# A helical minibinder against a WXG100 family protein

## The starting design

The starting design was an 80-residue minibinder that laid two helices against a Micromonospora protein, a WXG100 family type VII secretion target. All structures and outcomes described here were computed, not measured.

Target sequence: MARNPYTTAIINNLGIDAANLRNLAETHGFDSPIGQCADMIQSTIWEMQSAERAANDAVNKIREAAEQQAGNLTGTAGTYDASWLTTYAQRANEANQKITAGIERLTTFKRLLDVLLTNA

Starting binder sequence: RRRPRRRERRRAELRELRDELEALLRMYEEEADELEEELESDSDDSDSPSSRARRARRLARIQRIIALLRNAIKELERAL

On binder helix 1, L14, L17, L21 and L24 lined a target surface formed by T108, R111, L112 and V115. Binder E13, E16 and E20 made polar contacts with target R111, and Y28 hydrogen-bonded to target R105. On helix 2, R61 paired with target E47, while I65, L68, L69 and A72 covered target Q36, C37, M40, F109 and L112. Each step mutated the best binder so far, called the reference, and was compared with it.

## Helix 1 along target T108 and R111

Step 1 introduced E20S, replacing a glutamate that formed a salt bridge with target R111. The predicted effect was positive, and the variant became the reference. S20 sat against target T108, suggesting that a small side chain could substitute for the ion pair in this setting.

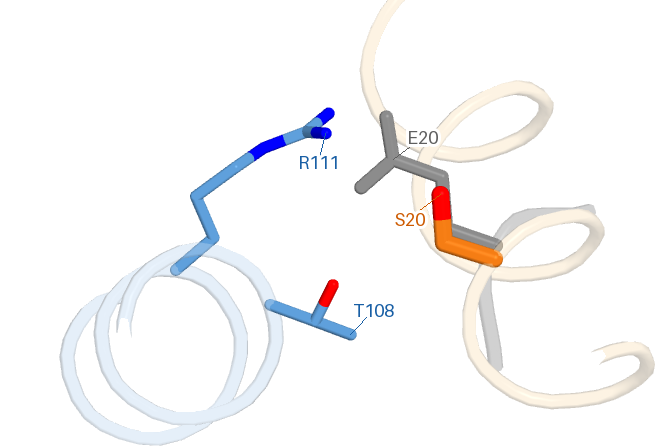
E20S beside target T108 and R111, with the old side chain in gray, the new one in orange and target residues in blue. The close-ups each come from a single predicted structure, whose polar contacts are dashed; the text goes by what most predictions agree on, which may be fewer bonds.

Step 2 combined R5P, at a residue with no stable target contact, with S20E, at the serine touching target T108. The variant ranked far worse and was discarded. No reliable pose was obtained. Since the starting design had accommodated E20, disruption of helix 1 by proline was a plausible but untested cause.

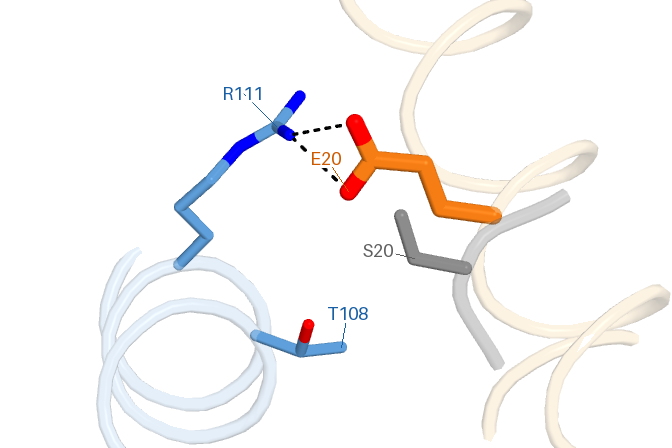
S20E with target T108 and R111.

Step 3 made R10M, L14F, L21V and L24E. R10 and L14 grazed target T118 and V115, respectively; L21 lay against target T108 and L112, and L24 against target T108 and F109. Predicted binding was greatly reduced, and none was kept. The binder could not be placed with confidence. Shortening one packed leucine and charging another may have spoiled the hydrophobic face.

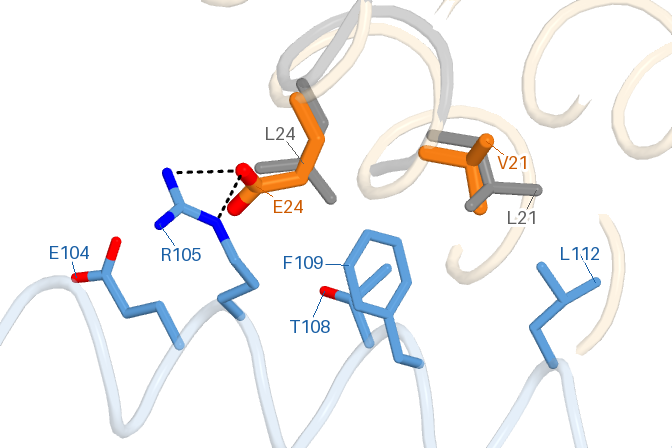
L24E and L21V with target E104, R105, T108, F109 and L112.

## The surfaces around target M40 and V115

In step 4, R61H replaced an arginine that formed a salt bridge with target D39 and a hydrogen bond with target S43. The mutation was predicted to be damaging and was dropped. H61 found no steady partner, and binder Y28 lost its hydrogen bond to target R105. In this background, histidine was probably too short to bridge the gap.

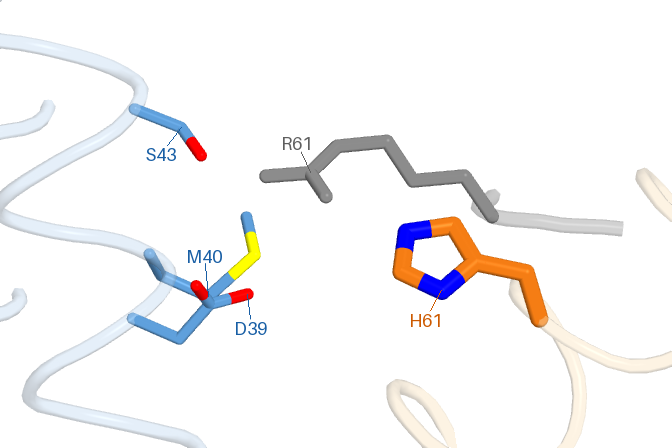
R61H with target D39, M40 and S43.

Step 5 paired L14V with L17V. L14 had brushed target V115, and L17 had rested on target R111 and L112. The predicted effect was negative, so both leucines stayed. The valines retained those partners and helix 2 gained contacts, but binder E13, S20 and L24 lost theirs with target R111, T108 and F109, respectively. Valine's shorter reach and lower helix propensity may have altered how helix 1 sat.

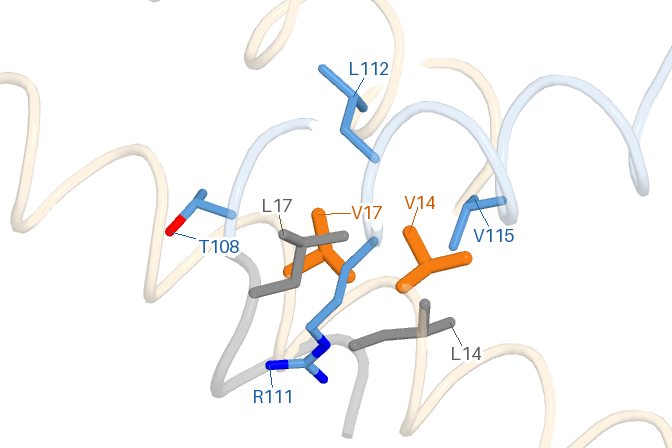
L17V and L14V with target T108, R111, L112 and V115.

Step 6 comprised S20E, D42A, I65G and A79M. S20 had touched target T108 and I65 target M40, whereas A79 and the loop residue D42 had no regular partners. Predicted binding was improved, and all four mutations entered the reference. E20 regained the salt bridge with target R111, and M79 reached target V115 and N119. G65 hardly met target M40, which binder Y28 and L68 now contacted, and L24 left target T108. Methionine's added reach and the repacking may have helped, although no mutation was isolated.

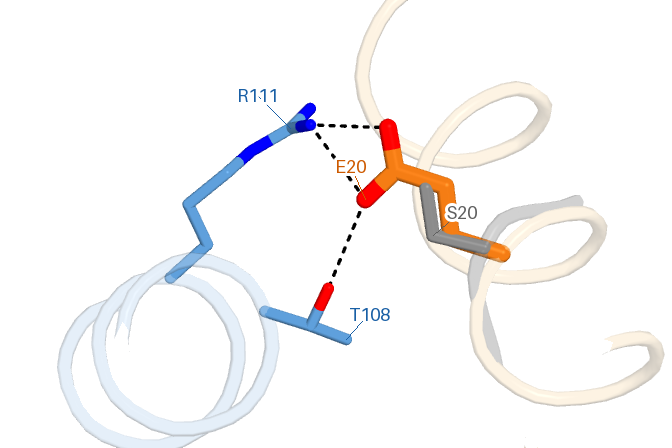
S20E beside target T108 and R111.

## Helix 1 and target R111 and L112

Step 7 tested L17D at a leucine nestled against target R111, L112 and V115. It was predicted to be strongly damaging and was rejected. D17 formed a salt bridge with target R111, but the pose shifted: L14 lost target V115, L24 exchanged target R105 and F109 for T108, and binder R61 approached the like charge of target R105. An ion pair apparently could not replace nonpolar packing here.

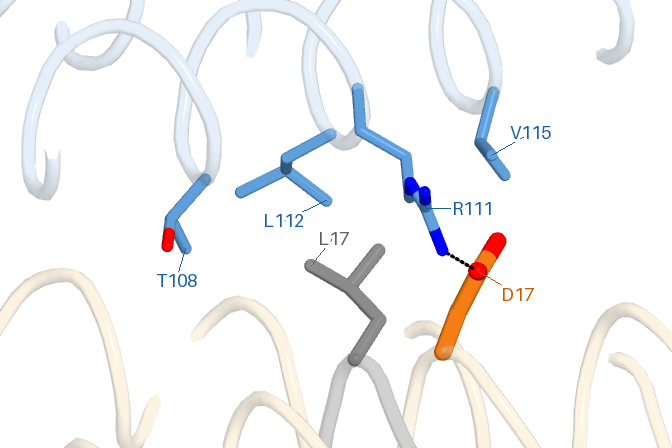
L17D with target T108, R111, L112 and V115.

In step 8, R7E reversed the charge of a residue with no lasting target contact. Predicted binding was essentially unchanged, and the reference stood. E7 also lacked a partner, which probably explained the indifference.

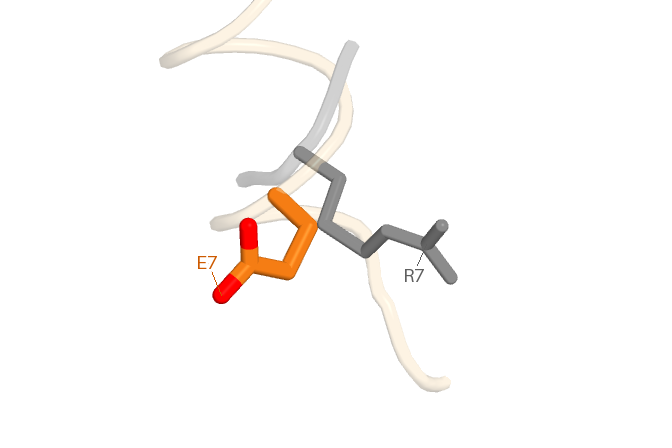
R7E, with no target residue near enough to be drawn.

Step 9, E20Y, replaced the glutamate paired with target R111. The variant ranked worse and was set aside. Y20 only skimmed target T108 and R111, so the bulky ring seemed to offer neither glutamate's charge pairing nor serine's close fit.

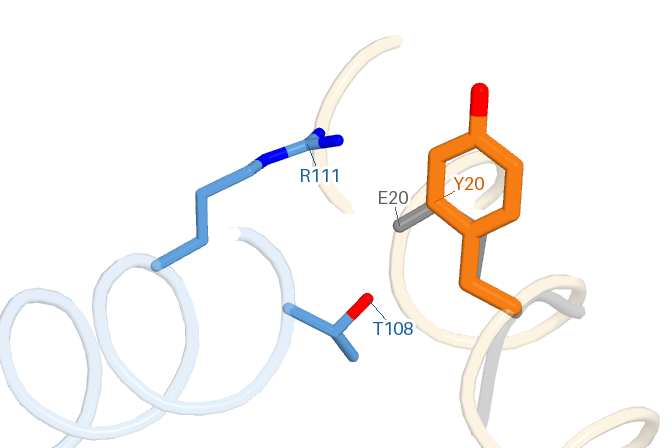
E20Y with target T108 and R111.

Step 10 introduced L21M where leucine contacted target T108 and L112. The mutation was predicted to be tolerated, with no clear gain, and was not adopted. M21 kept only target L112, while binder Y28, R61 and L68 gained packing against target F109, S43 and L112, respectively. A flexible hydrophobic residue of similar size appeared to serve about equally well.

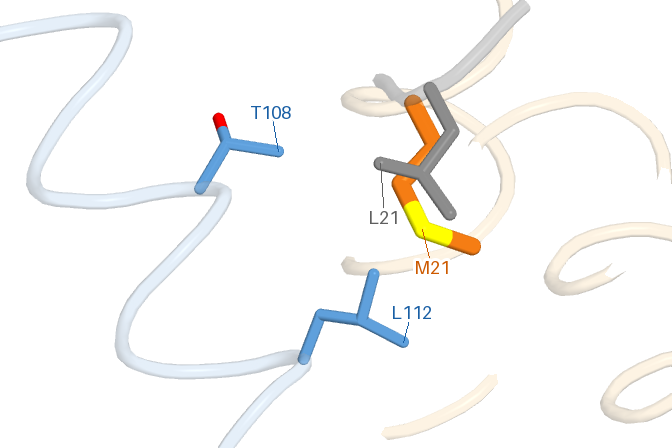
L21M with target T108 and L112.

## Helix 2 and its neighbors, from target E47 to Q36

Step 11 joined R61H with L69F. R61 now lay only loosely against target M40, S43 and E47, as did L69 against target F109. The pair was predicted to be advantageous and was carried forward. H61 rested on target M40 and hydrogen-bonded to target E47, and F69 packed against target F109. Binder N71 gained a hydrogen bond to target Q36 and E75 met target L116, although L21 lost target T108 and L24 lost target R105. The contrast with step 4 could have reflected the aromatic packing, the changed background, or both.

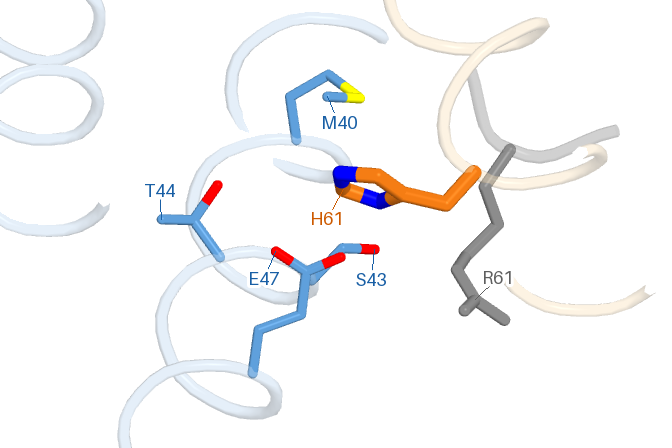
R61H with target M40, S43, T44 and E47.

Step 12 made L24H, at the leucine on target T108, and N71L, at the asparagine bonded to target Q36. The predicted effect was strongly negative, and neither was retained. H24 contacted target R105 and hydrogen-bonded to target T108, L71 lay on target P33, and binder E75 lost target L116. Either a polar ring in the leucine row or the lost asparagine bond could have been responsible.

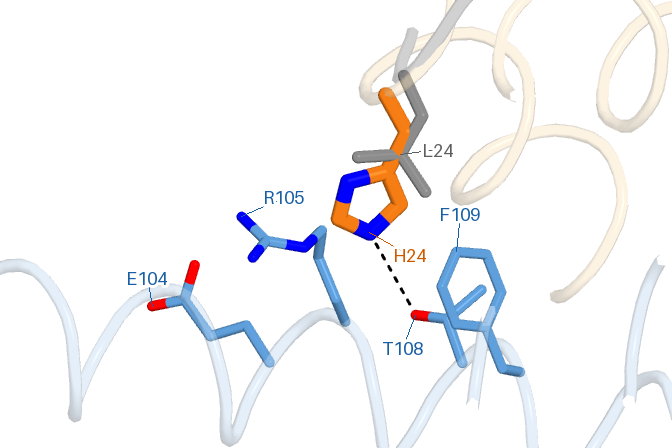
L24H with target E104, R105, T108 and F109.

Step 13 applied N71L alone, again replacing the hydrogen-bond partner of target Q36. Predicted binding was sharply reduced, and N71 stayed. L71 settled against target P33, which apparently did not compensate for the polar interaction. This mutation was thus sufficient for a large loss, leaving the effect of L24H unresolved.

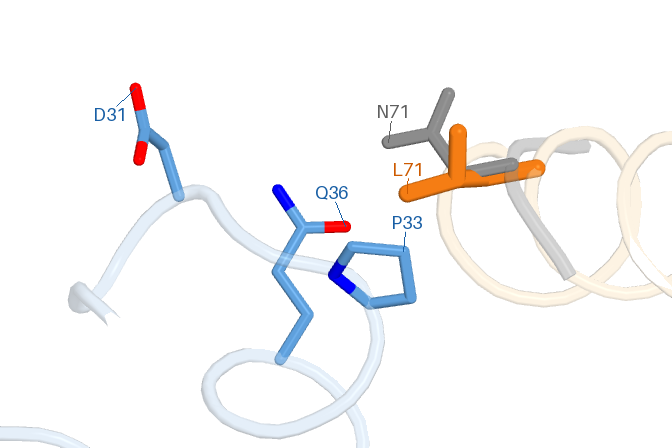
N71L with target D31, P33 and Q36.

Step 14 combined E13W, L21F, L68Y and M79T. E13 had grazed target R111, and L21 had touched target L112; L68 had fitted among target Q36, C37, M40 and L112, and M79 against target V115 and N119. The variant ranked far worse and was discarded. It had no dependable pose, so contacts could not explain the result, although crowding by aromatic rings at positions 21 and 68 was plausible.

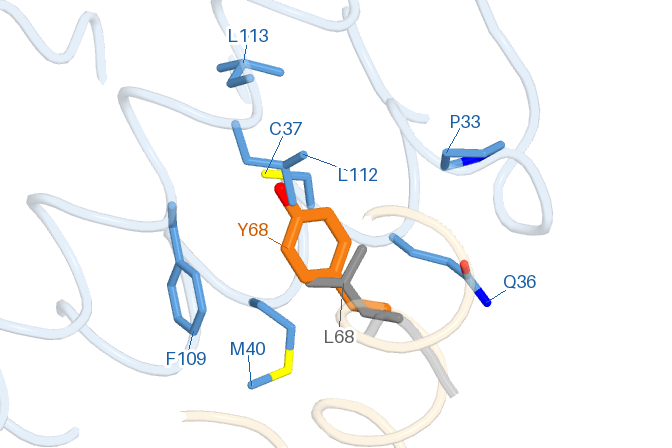
L68Y, overlaid on the earlier design's pose, with target P33, Q36, C37, M40, F109, L112 and L113.

Step 15 comprised R58Y, N71L, A72T and E75I. R58 had paired with target E47 while lying near target R105, N71 had bonded to target Q36, and A72 and E75 had touched target L112 and L116, respectively. The set was predicted to be highly damaging, and the reference was kept. The binder's placement was uncertain. N71L probably contributed, but the other effects could not be separated.

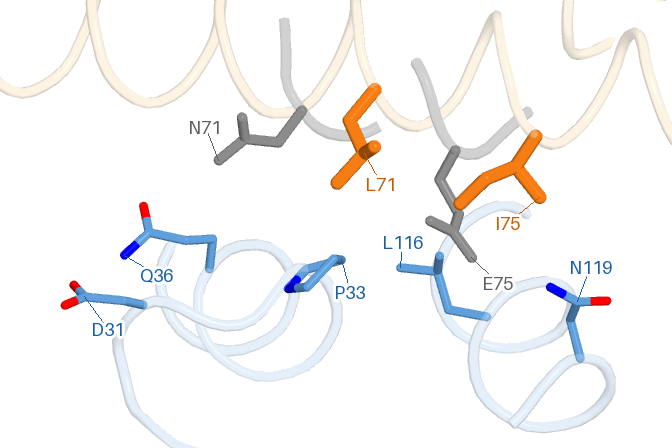
N71L and E75I with target D31, P33, Q36, L116 and N119.

Step 16 coupled D19A, at a residue without a steady target partner, to N71L, at the residue bonded to target Q36. The predicted effect was negative, and the pair was dropped. Neither new side chain held a target contact, again pointing to the missing hydrogen bond. The contacts did not explain why the loss was milder than in step 13.

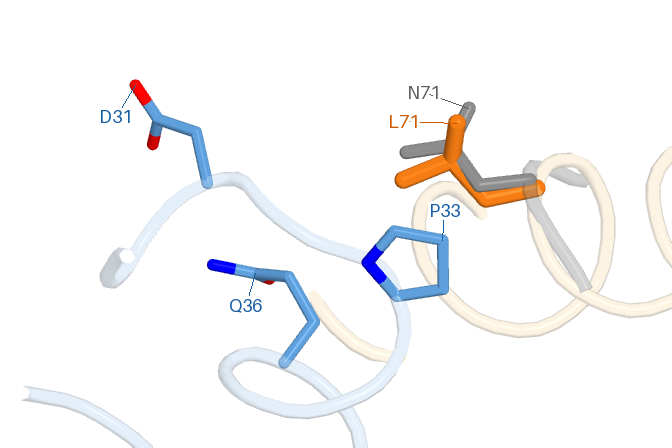
N71L beside target D31, P33 and Q36.

## The whole interface

The best design came from step 11 and ranked far better than the start, with a confidently predicted interface. It carried D42A, R61H, I65G, L69F and A79M, position 20 having returned to glutamate.

Final binder sequence: RRRPRRRERRRAELRELRDELEALLRMYEEEADELEEELESASDDSDSPSSRARRARRLAHIQRGIALFRNAIKELERML

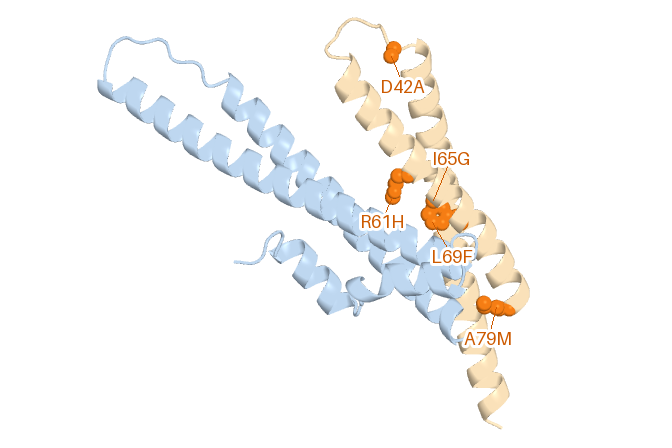
The final complex, with the target in pale blue, the binder in pale orange and side chains that differ from the start as orange spheres.

The predictions favored a nonpolar row at binder positions 14, 17, 21 and 24 along target T108, R111, L112 and V115, with leucine throughout and methionine tolerated at 21. On helix 2, the preferred design placed L68 among target Q36, C37, M40 and L112, A72 on target L112, F69 on target F109, and M79 on target V115 and N119. F69 and M79 were supported only in combination with other mutations.

Around this core, the predictions favored polar partners, most clearly N71 for target Q36. Position 20 suited either glutamate facing target R111 or a compact serine, while H61 engaged target E47 only in the later background with F69. They disfavored aspartate at 17, valines at both 14 and 17, tyrosine at 20 and leucine at 71, as well as the combinations that put charge or aromatic bulk in place of the leucines at 21, 24 and 68.